# Shaping a nanobody against pyruvate kinase

A phenylalanine sits one step from the end of our target chain, just past a helix, offering its aromatic ring to a binder. The target is pyruvate kinase from Bacillota, and the sequence may cover only one domain of it. The binder is a nanobody. Every structure and outcome here comes from computation, not from measurement.

Target sequence: MKGIIDRFEGDIAVIELENNEFIDVNISDLPKNISTGDVIELLDGKINLCIDETKHKKQAIEDLMDELFE

Starting nanobody: QVQLQESGGGLVQPGGSLRLSCAASGFITAGSLLSWVRQAPGEGREWVSSINRNGDETYYADSVKGRFTIARDNVKNTLYLLMDSLKSDDTAVYYCARISILSKEIESWGQGTQVTVSS

In silico complex, binder last:
Amino acid sequence: MKGIIDRFEGDIAVIELENNEFIDVNISDLPKNISTGDVIELLDGKINLCIDETKHKKQAIEDLMDELFE
Amino acid sequence: QVQLQESGGGLVQPGGSLRLSCAASGFITAGSLLSWVRQAPGEGREWVSSINRNGDETYYADSVKGRFTIARDNVKNTLYLLMDSLKSDDTAVYYCARISILSKEIESWGQGTQVTVSS
């Protein structure tokens, strides 16, 4: 399941999920140097940064639009 | 629920300029792209431009790069499209839309505003 870092509230990161739900995660449980807008993957109770999707967000967005609006 | 209302359309001469506005209500999240999409008569929908929640990442279709500027006023929760160097090919109904990066779907649309570029 994929998510995106929505905001930080103190020691908590609020994460937007694909199902339009939000979860609270302790920042200590996240990779270092995380920022709002970073894409993450929640798999088997683990949270990993999706480095390619985060770094190549512009291209991923343009590809999405090409797919949605052929 | 996010509601979207477009305004600012009209009749303009080729080479002219026009600014579209979209009033947005509701929460805008990090997974949201606020977008302009247009549809000419008898054509499919064409993506024009998108901007992220913070307003610091902008995206443009090749057909409008260098001519159109997307912007967002976070205080007024308003989306803008500044259109310069308009051509007849830009004639269309322009919709603002909310697109989810995560679900990869168009979540909501406005009613549209007509832009006509004609001599």

Numbering runs sequentially along each chain, not by an antibody scheme.

In the starting model, that ring, the target's Phe69, is surrounded by the nanobody's Val37, Trp47, Ile99 and Ile106. The target's helix presents the hydrophobic Ile61, Leu64 and Met65, while its strands carry Ile4 and the acidic Asp6 and Glu16. All substitutions are in the nanobody. Each mutant is built on the best design so far, called the reference, and compared with it.

## 1. Isoleucine in place of Tyr59

If isoleucine in place of Tyr59 were the only difference from the reference, would binding remain the same? Yes, it is predicted to stay about the same.

The CDR2 tyrosine rests on the target's Lys58 and Ile61. Isoleucine keeps both and reaches Glu62, while the nanobody's Ile101 slips off Ile61. A nonaromatic side chain appears adequate here, but without a gain, tyrosine stays.

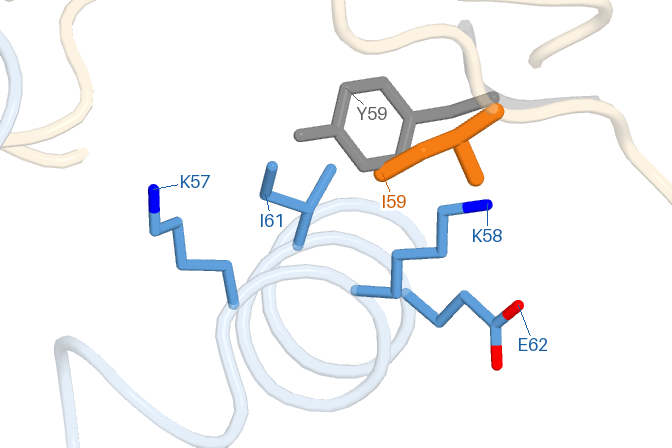
Isoleucine in place of Tyr59 near the target's Lys58, Ile61 and Glu62, with the old side chain gray, the new one orange and target residues blue. Only one of the repeated predictions is pictured each time, with dashes for its possible hydrogen bonds; a bond that most other predictions lack is treated as absent in the text.

## 2. Lysine in place of Ser35

Does lysine in place of Ser35 make a better binder, a worse one or an equivalent one? A far worse one, by prediction.

This CDR1 serine only grazes the target's Met65. The mutant yields no reliable bound structure, so there are no new contacts to inspect. A long, charged side chain plausibly fits badly beside the hydrophobic face of the helix.

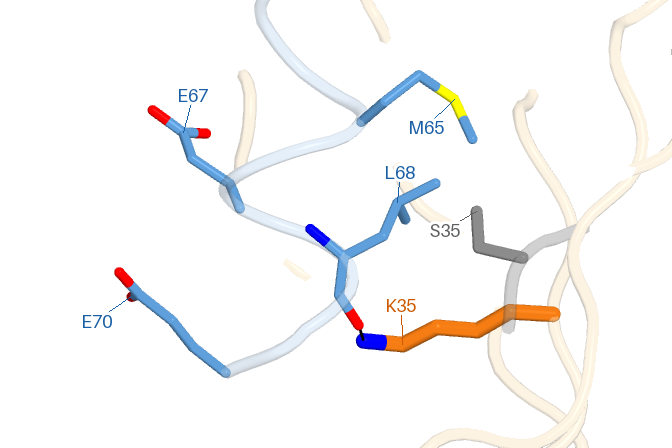
Lysine in place of Ser35, with the target's Met65, Glu67 and Leu68.

## 3. Lysine in place of Ser35, isoleucine in place of Leu102

Could lysine in place of Ser35, with isoleucine in place of Leu102, give the target a stronger partner? No, the prediction is a much weaker one.

In the reference, CDR3's Leu102 lies across the target's strands, touching Lys2 through Ile4 and Glu16 through Glu18. Again the mutant cannot be placed with confidence. Lys35 does that alone, so we learn little about isoleucine.

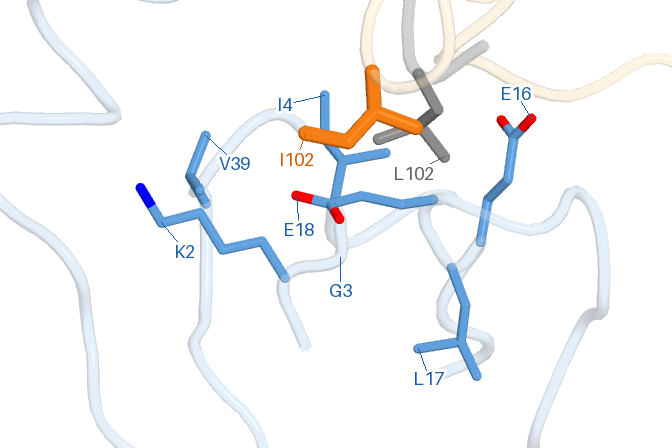
Isoleucine in place of Leu102, with the target's Gly3, Ile4, Glu16 and Glu18.

## 4. Serine in place of Thr29

With only serine in place of Thr29, would binding stay the same? Yes, the modelled binding is about unchanged.

Both side chains offer a hydroxyl from CDR1 to the target's Glu16, and both touch its Phe22. Serine gives up packing against Glu16, while the nanobody's Phe27 meets Phe22. The methyl group seems dispensable, though the reference keeps threonine.

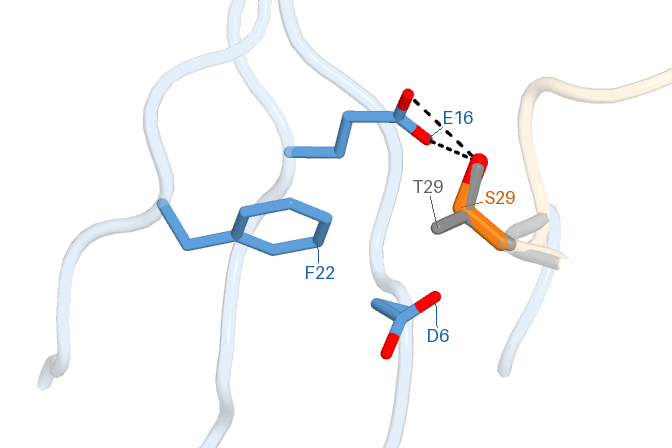
Serine in place of Thr29, with the target's Asp6, Glu16 and Phe22.

## 5. Arginine in place of Ser103

How does arginine in place of Ser103 compare: better, worse or equivalent? It is predicted to bind better.

The CDR3 serine hardly reaches the target's Glu18. Arginine lies against Glu18 and Asn20 and donates a hydrogen bond to Asn20. The nanobody's Phe27 also settles on the target's Phe22. Length and a polar tip probably let arginine use surface beyond serine's reach. This mutant becomes the reference.

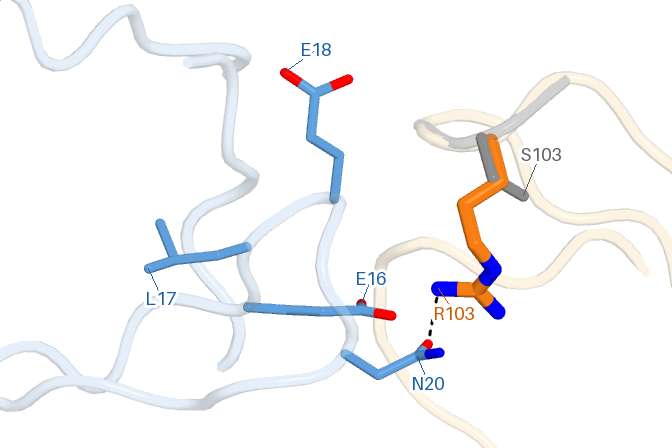
Arginine in place of Ser103, with the target's Glu18 and Asn20.

## 6. Asparagine in place of Gly31

Does asparagine in place of Gly31 give the target a stronger partner? Yes, a stronger one in the computation.

Glycine in CDR1 can hydrogen bond to the target's Glu16 only through its backbone. Asparagine uses its side chain, and also nestles against Ile4 and Glu16. That fuller fit seems to outweigh the packing lost between the nanobody's Ala30 and the target's Asp6, and between its Ile101 and the target's Ile4. Asn31 joins Arg103 in the reference.

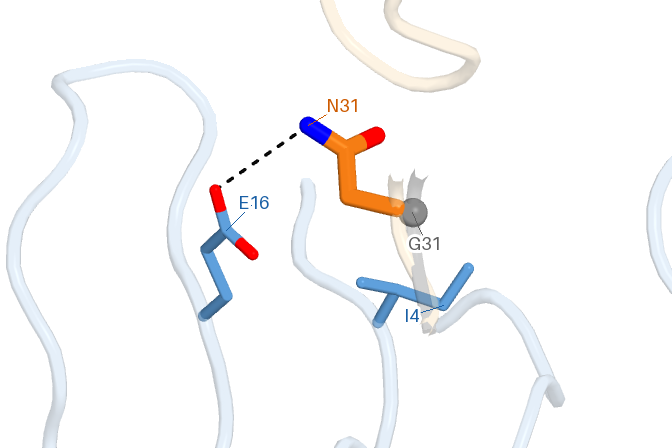
Asparagine in place of Gly31, with the target's Ile4 and Glu16.

## 7. Tyrosine in place of Leu33, phenylalanine in place of Ile101

Would binding remain the same with tyrosine in place of Leu33 and phenylalanine in place of Ile101? No, it is expected to decrease.

In CDR1, tyrosine keeps leucine's contact with the target's Ile61 and adds packing and a hydrogen bond to Lys57. In CDR3, phenylalanine presses on the target's Ile4, Ala60 and Ile61, where isoleucine makes only glancing contact. However, the nanobody's Glu57 loses its salt bridge to Lys57, and its Asn31 leaves Ile4. The rings may displace more useful interactions than they add.

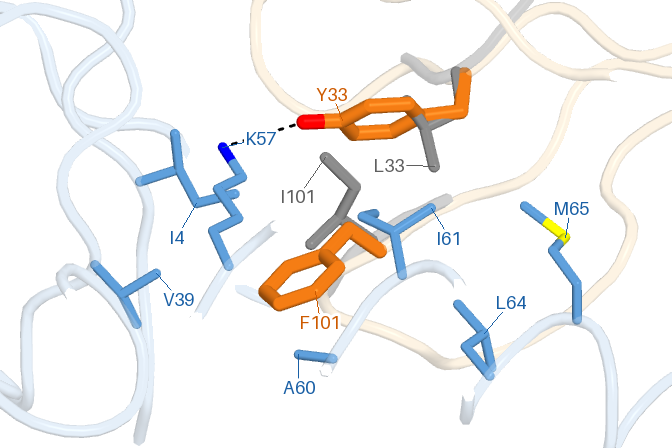
Tyrosine in place of Leu33 and phenylalanine in place of Ile101, with the target's Ile4, Lys57, Ala60 and Ile61.

## 8. Phenylalanine in place of Ser50, serine in place of Glu57

Take phenylalanine in place of Ser50 and serine in place of Glu57, both in CDR2: better binder, worse or equivalent? The prediction is worse.

Ser50 just brushes the target's Met65, whereas phenylalanine covers Ile61, Glu62 and Met65. Ser57 gives up the salt bridge to the target's Lys57 and finds no lasting replacement. Losing that charge pair could be the cost, but so could the added bulk, and this mutant cannot separate them.

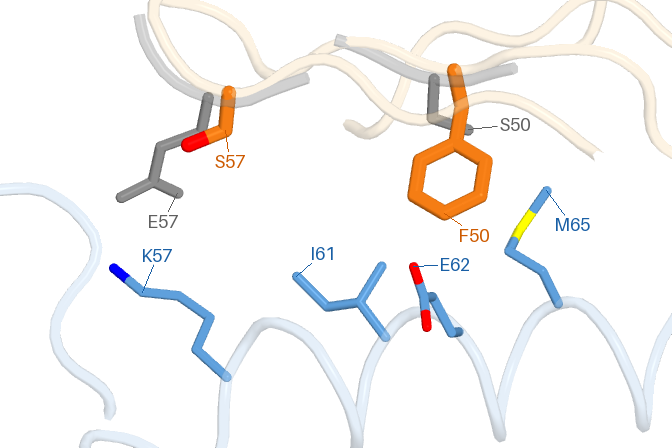
Phenylalanine in place of Ser50 and serine in place of Glu57, with the target's Lys57, Ile61, Glu62 and Met65.

## 9. Tyrosine in place of Leu33

Could tyrosine in place of Leu33, by itself, give the target a stronger partner? No, the model gives a weaker one.

Tyrosine touches the target's Ile61 as leucine does, but the nanobody's Asn31 again loses its packing on the target's Ile4. The larger ring may disturb how CDR1 sits, and it is unfavorable even without Phe101.

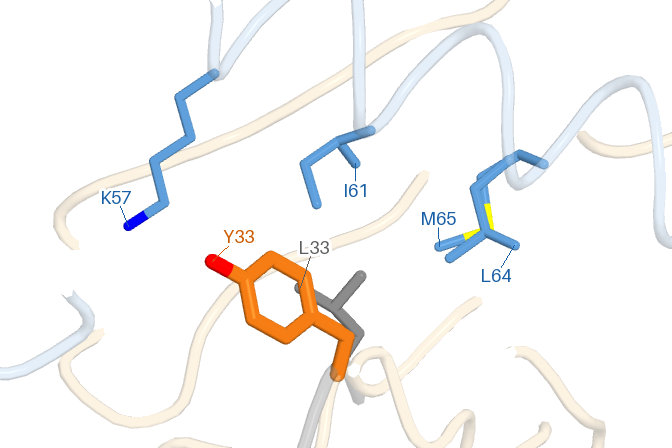
Tyrosine in place of Leu33, with the target's Lys57, Ile61, Leu64 and Met65.

## 10. Leucine in place of Lys104

If leucine in place of Lys104 were the only change, would binding hold steady? No, it is predicted to fall.

Either CDR3 side chain leans on the target's Leu64, but the surroundings shift. The nanobody's Leu33 trades the target's Ile61 for Met65, and its Ile99 and Phe27 leave the target's Leu68 and Phe22. New contacts from framework Trp47 apparently do not compensate. A positive charge may simply suit this acidic stretch of helix better.

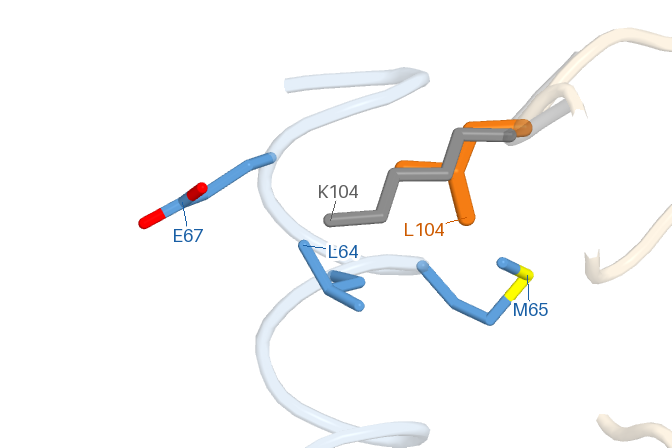
Leucine in place of Lys104, with the target's Leu64, Met65 and Glu67.

## 11. Aspartate in place of Asn54

Is the mutant with aspartate in place of Asn54 better, worse or equivalent? Its computed binding is roughly equivalent.

Both CDR2 residues only skim the target's Thr36, so the added charge probably has little to act on. Elsewhere, the nanobody's Arg103 exchanges packing on the target's Glu18 for a hydrogen bond to its backbone. Asparagine stays.

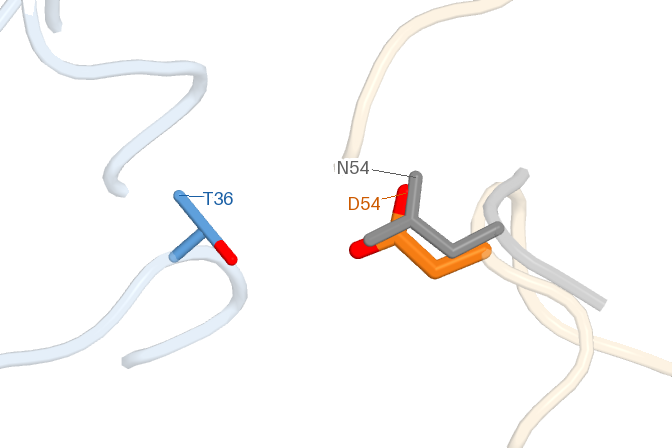
Aspartate in place of Asn54, with the target's Thr36.

## 12. Threonine in place of Ile99

Does threonine in place of Ile99 offer the target a stronger partner? No, a weaker one is predicted.

From CDR3, isoleucine spans the target's Met65, Leu68 and Phe69. Threonine retains only Leu68, although framework Trp109 now meets Phe69. A shorter, more polar side chain likely leaves this hydrophobic cluster poorly filled.

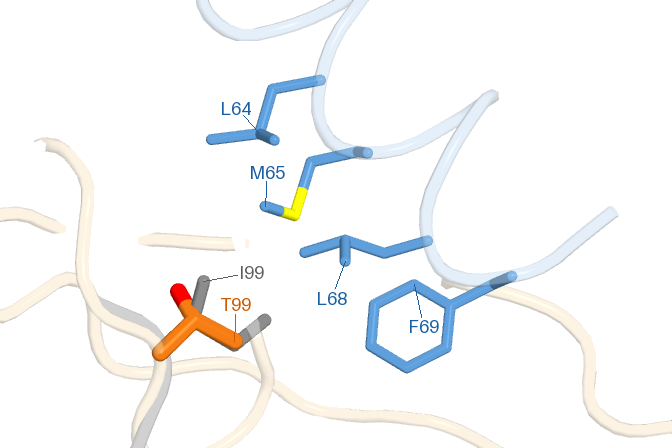
Threonine in place of Ile99, with the target's Met65, Leu68 and Phe69.

## 13. Threonine in place of Leu102

Would binding be unchanged with threonine in place of Leu102? No, the modelled binding decreases.

Threonine holds on to the target's Gly3, Ile4 and Glu18 but loses Lys2, Glu16 and Leu17. A new salt bridge from framework Lys65 to the target's Glu62 does not rescue it. Either shorter reach or greater polarity could be responsible.

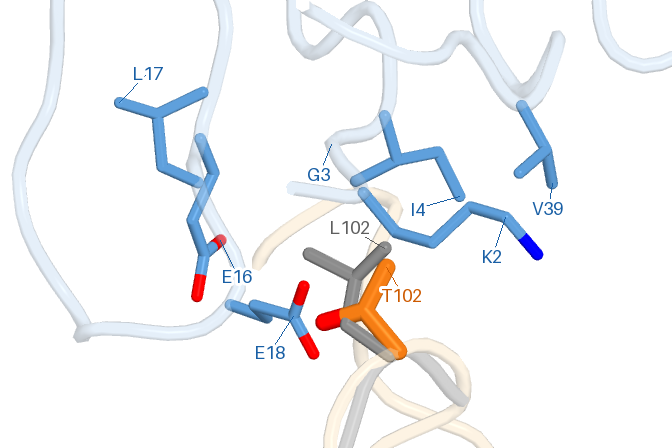
Threonine in place of Leu102, with the target's Lys2 through Ile4 and Glu16 through Glu18.

## 14. Valine in place of Leu102

And valine in place of Leu102: better, worse or equivalent? About equivalent, by prediction.

Valine keeps the same target residues as threonine, Gly3, Ile4 and Glu18, and the nanobody's Ala30 regains packing on the target's Asp6. Valine and threonine have nearly the same shape, with a methyl where threonine has a hydroxyl. The comparison suggests that hydrophobic character matters more here than reach. Leucine remains in the reference.

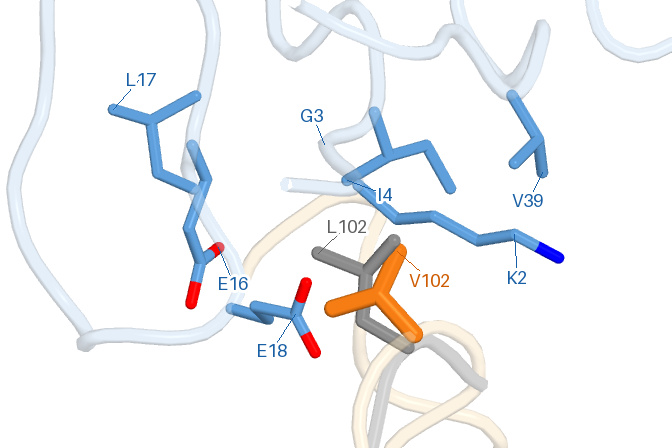
Valine in place of Leu102, with the target's Gly3, Ile4, Glu16 and Glu18.

## 15. Serine in place of Asn54

Could serine in place of Asn54 give the target a stronger partner? No, the expectation is a roughly equivalent one.

The faint contact with the target's Thr36 fades and the other contacts persist. As with aspartate, position 54 appears to contribute little, and the reference stands.

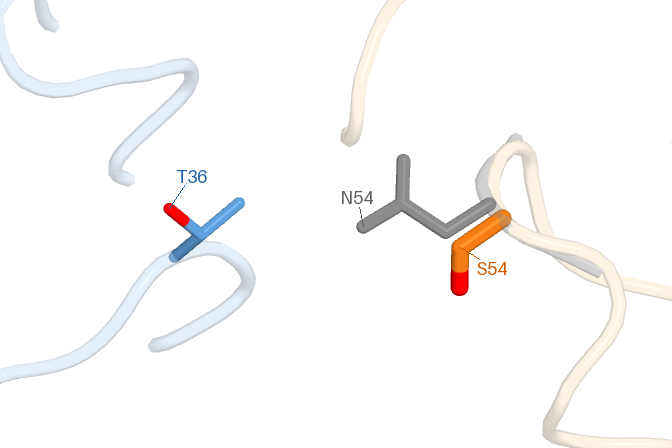
Serine in place of Asn54, with the target's Thr36.

## 16. Threonine in place of Phe27, tyrosine in place of Leu102

With threonine in place of Phe27 and tyrosine in place of Leu102, would binding remain the same? No, it is predicted to drop sharply.

Threonine in CDR1 loses the aromatic contact with the target's Phe22. Tyrosine hydrogen bonds to the target's backbone at Gly3 and Ile4, but leaves Glu16 and Leu17. The nanobody's Asn31 also loses its hydrogen bond to Glu16, and its Arg103 comes off the target's Glu18. Tyrosine may crowd its neighbors, though neither substitution can be blamed alone.

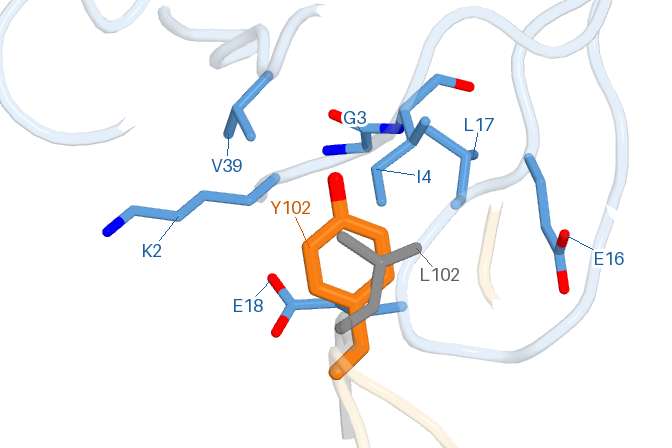
Tyrosine in place of Leu102, with the target's Gly3, Ile4, Glu16 and Glu18.

## 17. Arginine in place of Lys104, valine in place of Ile106

Consider arginine in place of Lys104 and valine in place of Ile106, both in CDR3: better binder, worse or equivalent? The computation says better.

Arginine keeps the contact with the target's Leu64 and adds a salt bridge to Glu67. Valine stays on the target's Phe69, now joined by framework Trp109, while the nanobody's Arg103 loses packing on the target's Glu18. The salt bridge is an appealing explanation, consistent with leucine's poor showing at 104, but valine may contribute too. Both substitutions enter the reference.

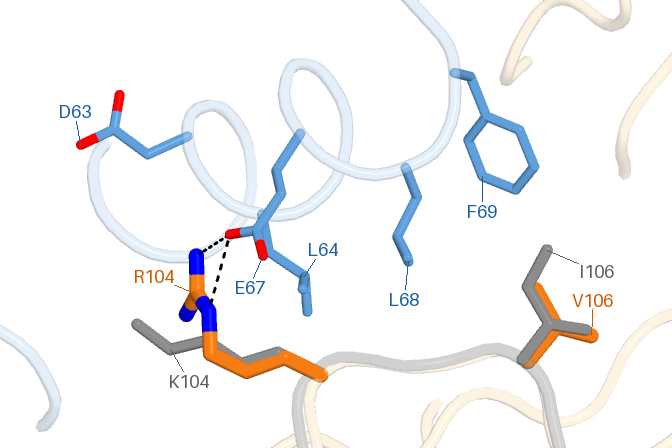
Arginine in place of Lys104 and valine in place of Ile106, with the target's Leu64, Glu67 and Phe69.

## 18. Tyrosine in place of Leu33, alongside Arg104 and Val106

On this reference, does tyrosine in place of Leu33 give the target a stronger partner? No, the predicted partner is weaker.

Tyrosine preserves the contact with the target's Ile61, and the nanobody's Ile101 and Arg103 gain packing. Yet its Asn31 parts from the target's Ile4, as in every Tyr33 mutant, which suggests a recurring conflict within CDR1.

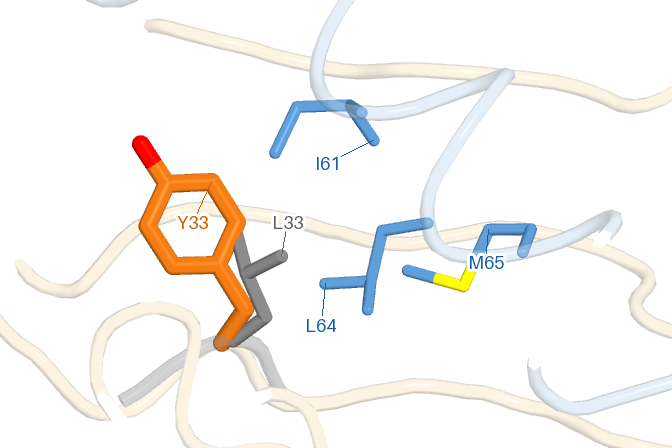
Tyrosine in place of Leu33, with the target's Ile61, Leu64 and Met65.

## What this target wants

The best design is mutant 17, which carries Asn31, Arg103, Arg104 and Val106. It is predicted to bind far better than the starting nanobody, with a confidently modelled interface.

Final nanobody: QVQLQESGGGLVQPGGSLRLSCAASGFITANSLLSWVRQAPGEGREWVSSINRNGDETYYADSVKGRFTIARDNVKNTLYLLMDSLKSDDTAVYYCARISILRREVESWGQGTQVTVSS

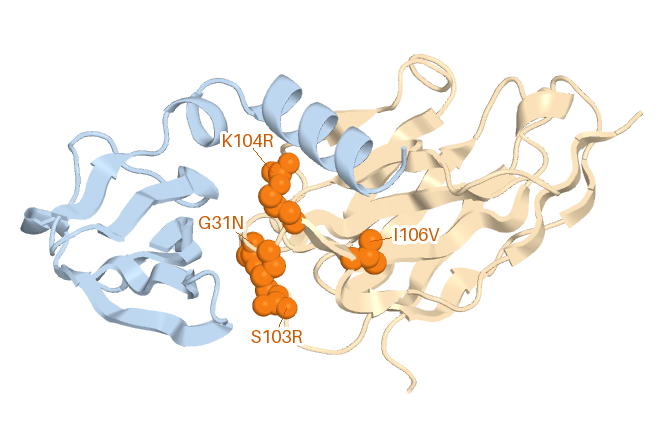
The whole final complex, with the target pale blue, the nanobody pale orange and side chains that differ from the start as orange spheres.

Along the target's helix and tail, the predictions favor hydrophobic packing: the nanobody's Leu33 and Tyr59 on Ile61, its Ile99 across Met65, Leu68 and Phe69, and its Val37, Trp47, Val106 and Trp109 around Phe69. Complementary charges border this patch, with the nanobody's Glu57 and Arg104 meeting the target's Lys57 and Glu67.

On the strand side, they favor leucine or valine at nanobody position 102, surrounded by hydrogen bond donors. The nanobody's Thr29 and Asn31 engage the target's Glu16, and its Arg53 and Ala30 backbone engage the target's Asp6. Arginine is preferred to serine at 103, although its contacts are not a steady feature of the final model.

The predictions argue against lysine at nanobody position 35, tyrosine at 33, threonine at 99 or 102, and leucine at 104. They tolerate serine at 29, isoleucine at 59, and aspartate or serine at 54. Every mutant that introduces an aromatic ring fares worse, even when it adds contacts, so the modelled preference is for compact hydrophobic side chains at the center and polar ones that reach a partner at the rim.